The target, a pentatricopeptide repeat-containing protein from Pentapetalae (possibly a single domain of it), posed a problem of mixed chemistry. Its largely helical site placed exposed aromatic and aliphatic side chains among acidic and basic ones, so an antibody Fv had to cover a greasy surface while accommodating the charges around it. All structures and binding outcomes described here were computed by a model, and none was measured.

Target sequence: MHARCGEMRFARKAIGLFMEMGEEGFEPDEMTLVSVLGACGDLGDLGLGRWVDWFVVDKKMEVNSYVGSALIDMYGKCGDLISARRVFDSMPNKDVVTWNAFITG

Starting Fv: VH: QVQLQQSDAELVKPGASVKISCKASGYTFTSYSIHWAKQKPEQGLEWIGYISPSDGETKYNEKFKGKATLTADKSSSTAYMQLNSLTSEDSAVYFCKRSFWKHWGQGTTLTVSS VL: DIQMTQSPASLSVSVGETVTITCRASENIDGMLAWYQQKQGKSPQLLVYAASYLLDGVPSRFSGSGSGTQYSLKINSLQSEDFGSYYCQHGYDLPLTFGGGTRLEIK

Co-folded model of the target and the binder:
């Protein structure tokens, strides 16, 4: 219980920083996106997770193994296996981390 | 710091065209889509469409296809919406908005009168 | 197209009361919903994104909730500066339709 409460506080902090960066005109990098997607998965927040997914599409970012695996993991934790499969199928390069994220979802 | 500055109010005759501008500053213009919305007096908001400035991709609400044309000029960091074949139904305030974040333009009032 | 049915259309309330505004989507939107406040003659201002995330600087008396097709914006202990119009908008699929709006008026 206490450890899980701490994880949720860190997850909400990551989301808050992501939103603040965008509001101030800064561009989130891959590590920020991975952290936010991890937070969405930890919180079970599919709405915000899909919001971040749309952000990736809007910026025309290539879905590499880092961002792609984070998306797959987030969707799996939120119970959206159709979207997890869509992301998996769309990735040009799949490594062990990508396959592990999909399987655990 | 992020700002979207829209062009001034327009008074036009039916059948004319108008081009409304939305100049962006305080962020990398090509990183975010610009959305447009219409608000008639005493009515709600309608989503018109968006343009991605990086490659010029546009998507439109079917209701506004043929009425609105969205363009963007990377060199001036400005998005444009052209409205064609104007009628009194096009009289409204038009807003631009940066995707995902809080930033809206101040609105451009269009009045179409005979 | 996903239809957003917002209610009530208007509401007269007193300062200090608690208000709840609802938006119903015609299909699941997975929490991809924003709430805006609009003062007369001004641009809409984002209050809540992703159904429940409060934008920095928005008073904590505002809260958003909901999932699937049912969403709510709650204003506890209403203040005089809270009067105006409120809109929801989904971000799930194109077109990104708005709710019909709620005009919140002082009693």
């Amino acid at each position: 219980m206490h450890a899980r409460c701490g994880e949720m506080r860190f997850a909400r902090k990551a989301i808050g920083l992501f939103m603040e960066m965008g509001e101030e005109g800064f561009e989130p990098d891959e590590m920020t996106l991975v952290s936010v997607l991890g937070a969405c998965g930890d919180l079970g927040d599919l709405g915000l997770g899909r919001w971040v997914d749309w952000f990736v599409v809007d910026k025309k970012m290539e879905v590499n193994s880092y961002v792609g695996s984070a998306l797959i993991d987030m969707y799996g934790k939120c119970g959206d296996l159709i979207s997890a499969r869509r992301v998996f199928d769309s990735m040009p390069n799949k490594d062990v981390v990508t396959w592990n994220a999909f399987i655990t979802g | 710091q992020v700002q979207l500055q829209q062009s001034d109010a327009e008074l036009v005759k039916p059948g004319a065209s108008v081009k409304i501008s939305c100049k962006a500053s305080g962020y990398t213009f090509t990183s975010y889509s610009i959305h447009w919305a219409k608000q008639k007096p005493e009515q709600g908001l309608e989503w018109i469409g968006y343009i991605s400035p990086s490659d010029g991709e546009t998507k439109y609400n079917e209701k506004f296809k043929g009425k609105a044309t969205l363009t963007a000029d990377k060199s001036s960091s400005t998005a444009y919406m052209q409205l064609n074949s104007l009628t009194s139904e096009d009289s409204a305030v038009y807003f631009c908005k940066r995707s995902f974040w809080k930033h809206w333009g101040q609105g451009t009032t269009l009045t179409v009168s005979s | 197209d996903i239809q957003m049915t917002q209610s009530p259309a208007s509401l007269s309330v007193s300062v200090g009361e608690t208000v709840t505004i609802t938006c119903r989507a015609s299909e699941n939107i997975d929490g991809m919903l924003a709430w805006y406040q609009q003062k007369q003659g001004k641009s809409p201002q984002l209050l809540v994104y992703a159904a429940s995330y409060l934008l920095d600087g928005v008073p904590s008396r505002f809260s958003g909730s909901g999932s699937g097709t049912q969403y709510s914006l709650k204003i506890n202990s209403l203040q005089s500066e809270d009067f105006g119009s409120y809109y929801c908008q989904h971000g799930y699929d194109l077109p990104l339709t708005f709710g019909g709006g709620t005009r919140l008026e002082i009693k």

Residues are numbered sequentially along each chain, not by an antibody convention, and those marked heavy or light belong to the binder. Each variant was built on and compared with the current lead, initially the starting Fv.

## Variant 1

Heavy Ser52→His + heavy Trp101→Phe altered CDR-H2 and CDR-H3. The serine had only grazed target Asp58 and Lys60, while the tryptophan lay against target Phe18, Met19, Gly22 and Phe55. Computed binding went up, and the variant became the current lead.

His52 reached both target residues and hydrogen-bonded to the Asp58 backbone. Phe101 covered much the same patch as before, trading Phe18 for Glu23. Longer reach at 52 or a more compact ring at 101 may have helped, but their effects were not separated.

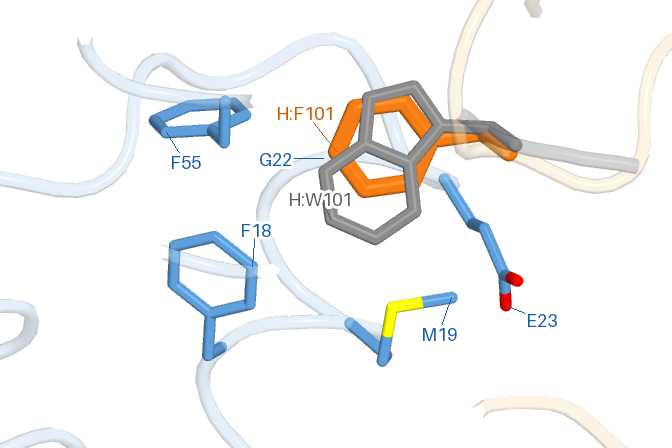
Heavy Trp101→Phe beside target Met19, Gly22 and Phe55, with the old side chain gray, the new one orange and target residues blue. Throughout, dashed lines are the polar contacts of just the one model drawn; only those that persist from model to model count as bonds in the text.

## Variant 2

Heavy Phe100→Ile was combined with light Met32→Tyr in CDR-L1. The phenylalanine had contacted target Trp51, Trp54, Phe55 and Asp58, and the methionine target Gly47, Arg50 and Trp51. The pair was predicted to bind worse and was dropped.

Ile100 kept the aromatic neighbors but lost Asp58, and Tyr32 shifted from Gly47 to Trp54, which light Leu96 no longer touched. Either replacement could have disturbed the fit around the target's tryptophans.

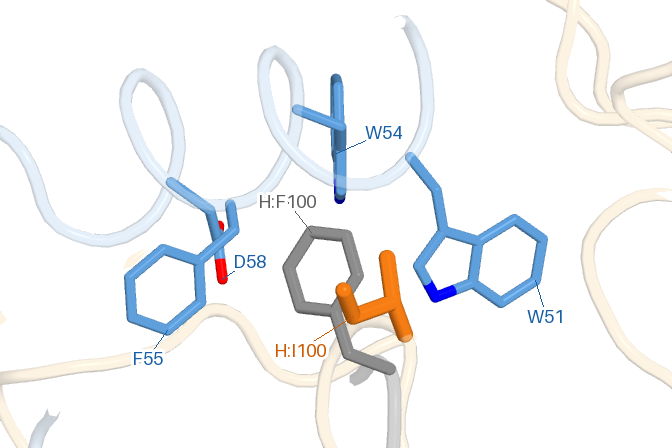
Heavy Phe100→Ile with target Trp51, Trp54, Phe55 and Asp58.

## Variant 3

Heavy His52→Asp + light Met32→Tyr replaced the histidine bonded to the target Asp58 backbone and the methionine beside target Gly47, Arg50 and Trp51. The variant came out far behind in the prediction.

The model could not place it reliably, so no new contacts could be read. A carboxylate near target Asp58 might have been repelled, although the tyrosine could also have contributed.

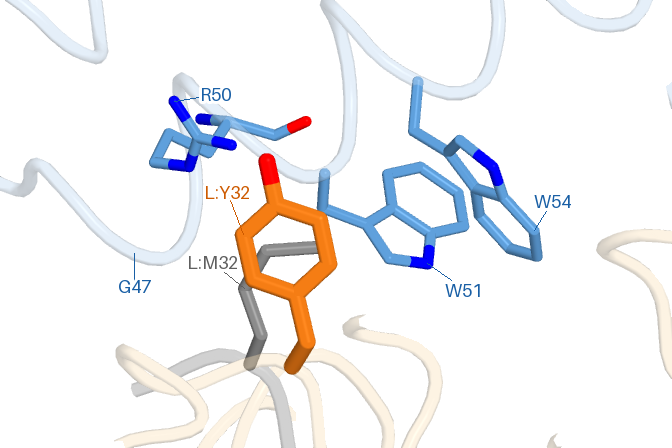
Light Met32→Tyr with target Gly47, Arg50, Trp51 and Trp54.

## Variant 4

Heavy Tyr32→Trp + light Asp56→Ala involved CDR-H1 and CDR-L2. The tyrosine had hydrogen-bonded to target Glu27 and touched Phe55 and Lys59, while the aspartate sat near the like charge of target Glu20. The pair was predicted to be tolerated, without a gain, and the current lead stood.

Trp32 retained Phe55 and Lys59 but lost Glu27, and Ala56 rested against Glu20. Relief of repulsion may have offset the lost bond, or both effects may have been minor.

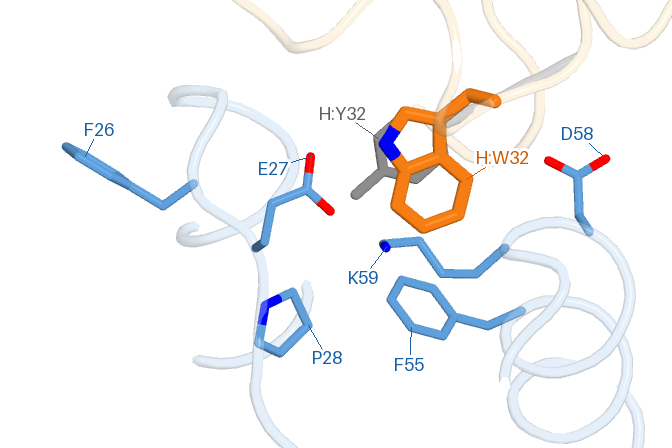
Heavy Tyr32→Trp with target Glu27, Phe55 and Lys59.

## Variant 5

Light Tyr49→Ile changed a framework residue that lay against target Ile15, Met19 and Trp51. Computed binding stayed about level, and the replacement was not kept.

Ile49 held Met19 and Trp51 but missed Ile15, and light Tyr53 lost its bond to target Asp45. A smaller hydrophobic side chain apparently sufficed here.

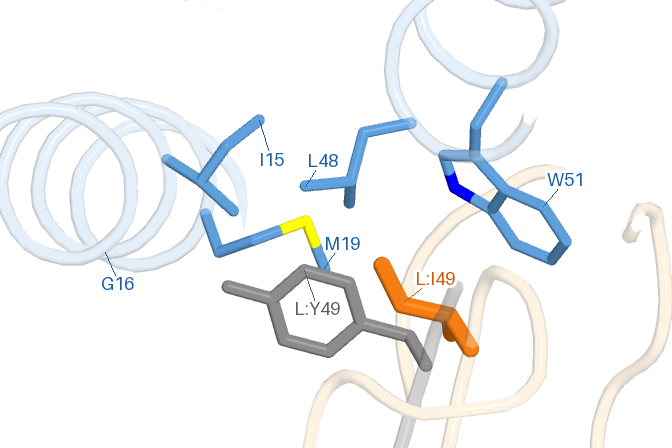
Light Tyr49→Ile with target Ile15, Met19 and Trp51.

## Variant 6

Heavy Phe101→Leu + light Leu55→Val removed the ring covering target Met19, Gly22, Glu23 and Phe55 and shortened a CDR-L2 neighbor of Glu23. This was a poorer predicted binder than the current lead.

Leu101 merely brushed Gly22, and Val55 scarcely reached Glu23. A new salt bridge from heavy Lys102 to Glu23 did not compensate. Glycine leaves a shallow recess on a helix, which a flat ring probably covered better than a branched chain.

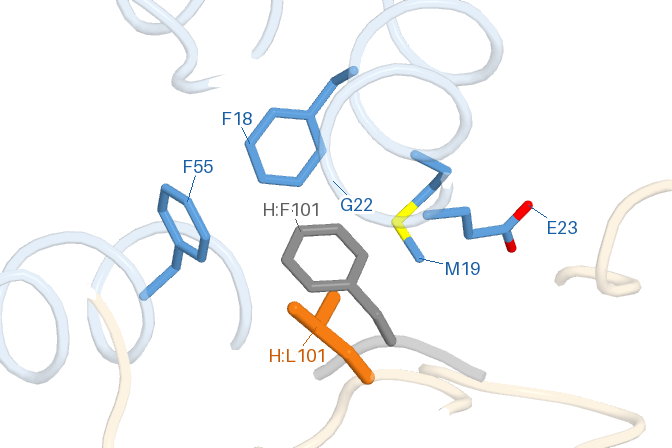
Heavy Phe101→Leu with target Met19, Gly22, Glu23 and Phe55.

## Variant 7

Light Ser52→Gly + light Tyr53→His both fell in CDR-L2. The serine had been marginally in contact with target Arg12, whereas the tyrosine touched target Ile15, Asp45 and Leu48 and hydrogen-bonded to Asp45. The variant drew level in the prediction and was not adopted.

Gly52 had no lasting contact, but His53 reproduced the tyrosine's interactions. Either polar ring seemed able to serve this partly greasy, partly acidic patch.

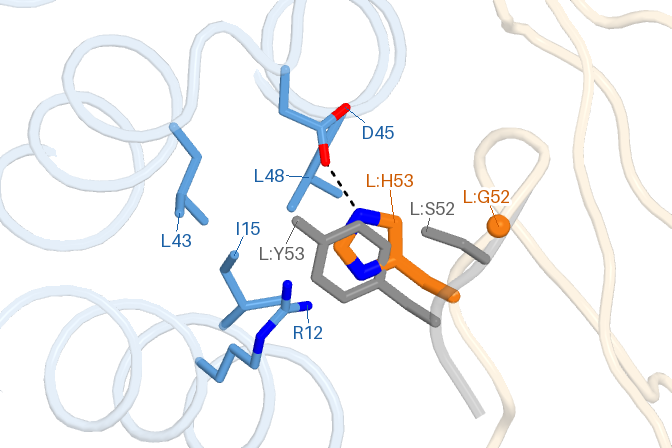
Light Ser52→Gly + light Tyr53→His with target Arg12, Ile15, Asp45 and Leu48.

## Variant 8

Heavy Arg98→Ser shortened a residue at the base of CDR-H3 that had hydrogen-bonded to the backbone of target Gly22. The replacement was predicted to be severely damaging and was discarded.

Ser98 made no persistent contact, and its neighbors rearranged: heavy Phe100 left target Trp54 and Asp58 for Phe18, and heavy Phe101 left Glu23. Beyond supplying a hydrogen bond, the arginine may therefore have supported the shape of the loop.

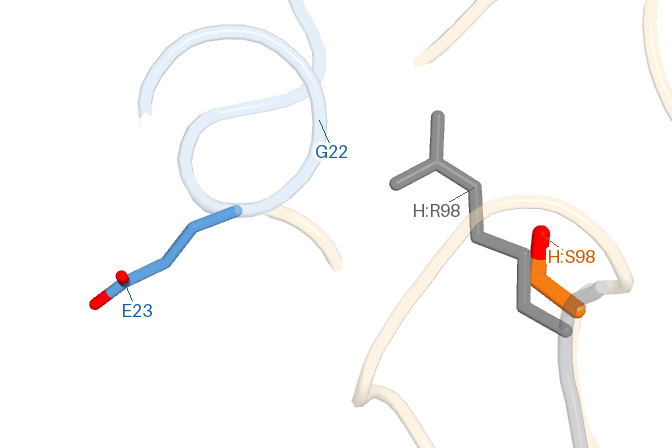
Heavy Arg98→Ser with target Gly22 and Glu23.

## Variant 9

Heavy Lys102→Asn replaced a CDR-H3 side chain that leaned against target Glu23. The variant was predicted to bind better and took over as the current lead.

Asn102 hydrogen-bonded to Glu23 through its own backbone, and heavy His103 gained a bond to the same glutamate, while heavy Ser31 lost one to target Glu27. Although a lysine might seem the natural partner for an acid, the shorter side chain perhaps let the loop settle more favorably around it.

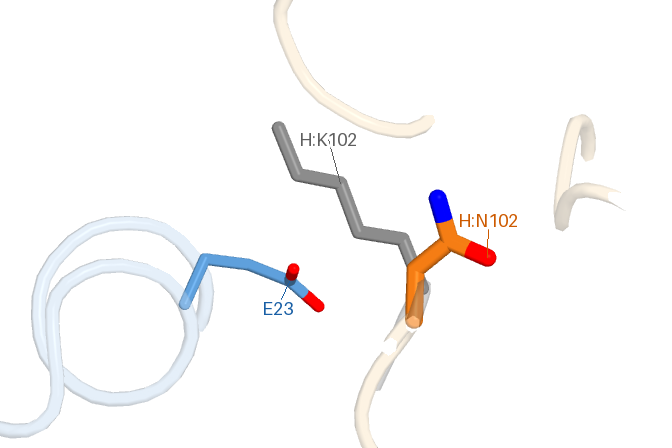
Heavy Lys102→Asn with target Glu23.

## Variant 10

Heavy Glu57→Phe + light Tyr49→Arg replaced a CDR-H2 salt-bridge partner of target Lys60 and the ring against target Ile15, Met19 and Trp51. Computed binding fell sharply, so neither was carried forward.

Phe57 found no stable partner. Arg49 stayed beside Met19 and Trp51 and formed a salt bridge with Glu23, but heavy His103 lost a bond to that residue. The broken Lys60 pairing and a charge placed among hydrophobic residues were both plausible costs.

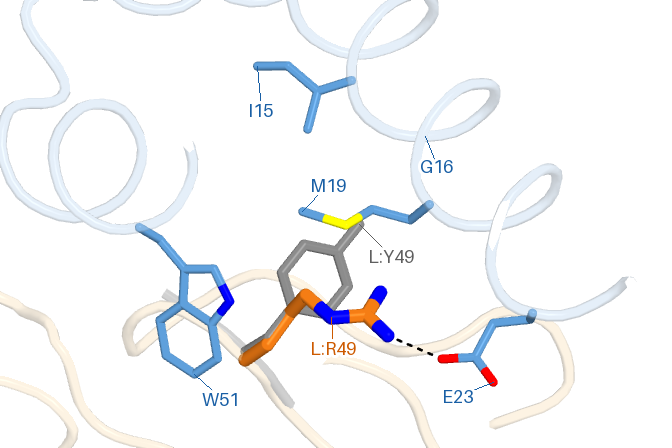
Light Tyr49→Arg with target Ile15, Met19, Glu23 and Trp51.

## Variant 11

Heavy Phe100→Val was tested alone, at a position that in the current lead touched target Trp51, Trp54 and Phe55. It came out behind in the prediction and was set aside.

Val100 kept both tryptophans but lost Phe55, and hydrogen bonds from heavy Tyr32 to target Glu27 and heavy His103 to target Glu23 disappeared. With the rest of the loop unchanged, valine probably left the aromatic cluster underfilled.

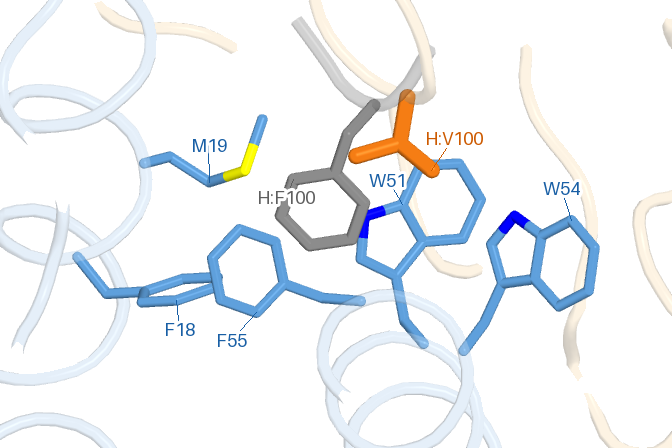
Heavy Phe100→Val with target Trp51, Trp54 and Phe55.

## Variant 12

Heavy Asn102→Asp put a negative charge on the residue whose backbone bonded to target Glu23. Predicted binding was essentially unchanged, and asparagine was retained.

Asp102 preserved the backbone bond. That an acid was tolerated next to a glutamate suggested that side-chain size mattered more here than charge pairing.

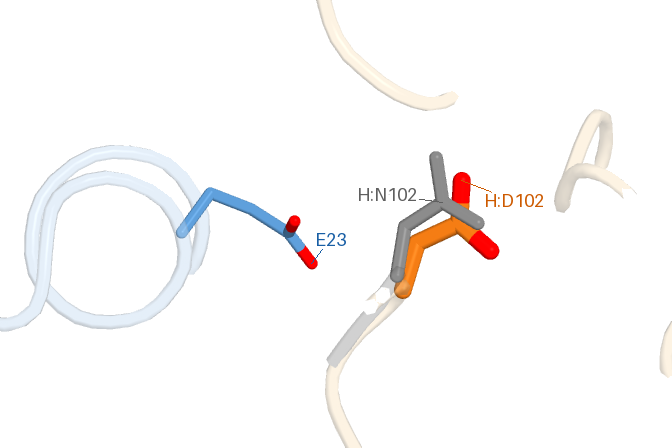
Heavy Asn102→Asp with target Glu23.

## Variant 13

Heavy Phe101→Ile + light Leu55→Ala again replaced the ring over target Met19, Gly22, Glu23 and Phe55, together with the leucine beside Glu23. The result was a much poorer predicted binder.

Ile101 reached only Met19 and Glu23, Ala55 lost regular contact, and heavy His103 no longer bonded to Glu23. This resembled variant 6, but both variants also shortened light Leu55, so the loss could not be assigned to heavy position 101 alone.

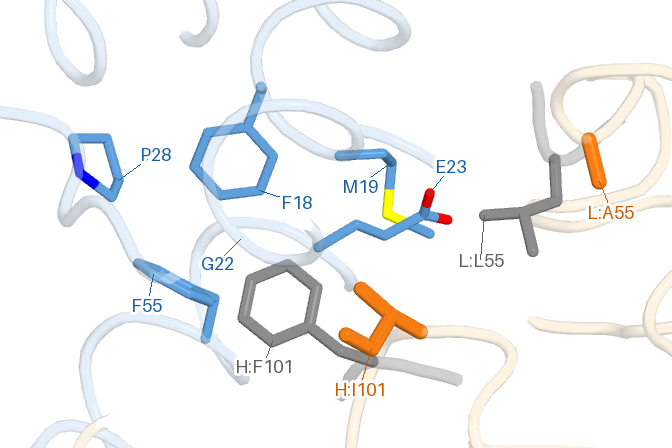
Heavy Phe101→Ile + light Leu55→Ala with target Met19, Gly22, Glu23 and Phe55.

## Variant 14

Heavy Phe101→Arg + heavy Asn102→Lys put basic residues in place of the ring on the target's Met19 and Phe55 patch and the asparagine bonded to target Glu23. The pair was predicted to bind far worse and was rejected.

Arg101 made only glancing contact with Glu23. Lys102 kept the backbone bond, but heavy His103 lost its bonds to the glutamate. Uncovering the hydrophobic patch likely compounded the reversal of variant 9.

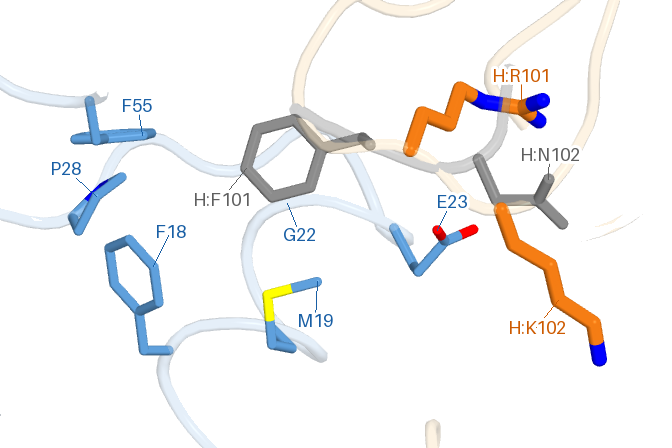
Heavy Phe101→Arg + heavy Asn102→Lys with target Met19, Gly22, Glu23 and Phe55.

## Variant 15

Heavy Ser99→Ile + heavy Phe100→Val changed adjacent CDR-H3 residues. The serine had hydrogen-bonded to target Asp58, and the phenylalanine had touched target Trp51, Trp54 and Phe55. The combination was predicted to be advantageous and became the current lead.

Ile99 lay against Trp54 and Asp58, while Val100 contacted Phe18, Trp54 and Phe55 and hydrogen-bonded to Trp51 through its backbone. Because valine alone had lowered computed binding, the gain appeared to require Ile99, which may have supplied the missing bulk and repositioned its neighbor. Heavy Arg98 lost its bond to target Gly22, suggesting that this bond alone did not explain variant 8.

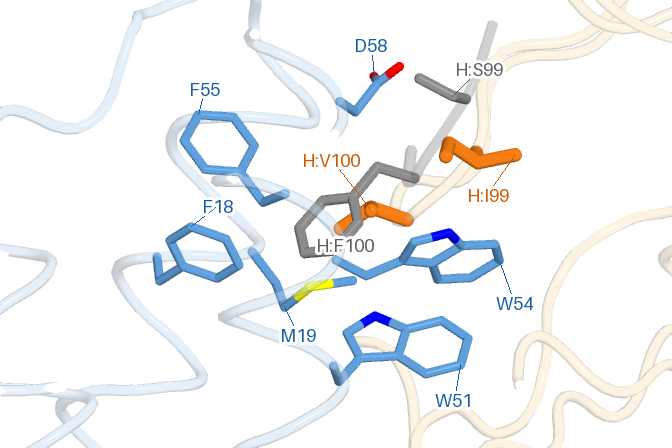
Heavy Ser99→Ile + heavy Phe100→Val with target Phe18, Trp51, Trp54, Phe55 and Asp58.

## Variant 16

Heavy Ile99→Trp + light Asp30→Glu enlarged two side chains. The isoleucine had contacted target Trp54 and Asp58, and the CDR-L1 aspartate had touched target Leu46 and formed a salt bridge with Arg50, near the like-charged Asp80. Computed binding went down steeply, and the current lead remained.

Glu30 kept those interactions and added a backbone bond with target Gly47. Trp99 touched only Trp54, and heavy Val100 lost both Phe18 and its bond to Trp51. Crowding by the indole seemed the likelier cause, though it was not isolated.

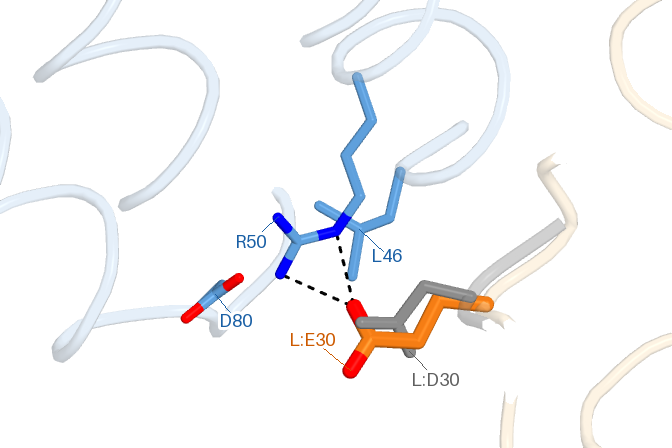
Light Asp30→Glu with target Leu46, Arg50 and Asp80.

## The final design

Variant 15 was the best overall, carrying heavy Ser52→His + Ser99→Ile + Phe100→Val + Trp101→Phe + Lys102→Asn and an unchanged light chain. It was predicted to bind far better than the starting Fv, with a confidently modelled interface.

Final Fv: VH: QVQLQQSDAELVKPGASVKISCKASGYTFTSYSIHWAKQKPEQGLEWIGYIHPSDGETKYNEKFKGKATLTADKSSSTAYMQLNSLTSEDSAVYFCKRIVFNHWGQGTTLTVSS VL: DIQMTQSPASLSVSVGETVTITCRASENIDGMLAWYQQKQGKSPQLLVYAASYLLDGVPSRFSGSGSGTQYSLKINSLQSEDFGSYYCQHGYDLPLTFGGGTRLEIK

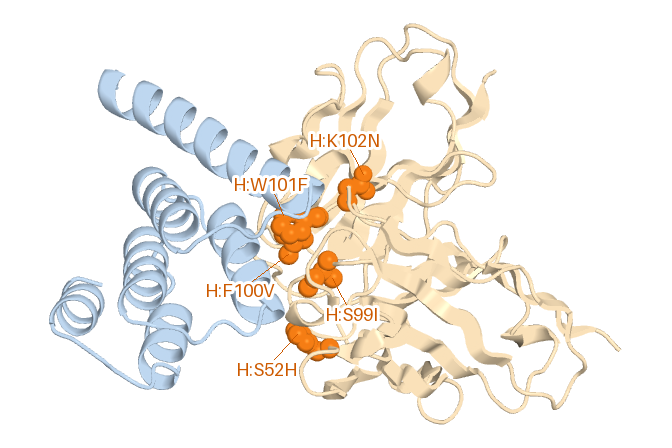
The final complex, with the target pale blue, the binder pale orange and side chains differing from the start as orange spheres.

## What the predictions favored

The predictions favored a closely fitted hydrophobic CDR-H3 over target Phe18, Met19, Gly22, Trp51, Trp54 and Phe55. This meant isoleucine at heavy 99 paired with valine at 100, and phenylalanine at 101. Arginine at heavy 98 was much preferred to serine, and a short asparagine or aspartate suited 102, beside heavy His103 and target Glu23.

Around this core, the best design addressed target Asp58 with hydrogen bonds from heavy Ser33 and His52. It paired target Lys60 with heavy Asp55 and Glu57, and target Arg50 with light Asp30. Light 49 accepted tyrosine or isoleucine, and light 53 tyrosine or histidine.

The predictions argued against shrinking heavy 100 on its own. With less certainty, because the replacements came in pairs, they also disfavored aliphatic or basic residues at heavy 101, tryptophan at heavy 99, aspartate at heavy 52, phenylalanine at heavy 57, tyrosine at light 32, arginine at light 49 and shortening light Leu55. No variant that gained a salt bridge to target Glu23 improved computed binding.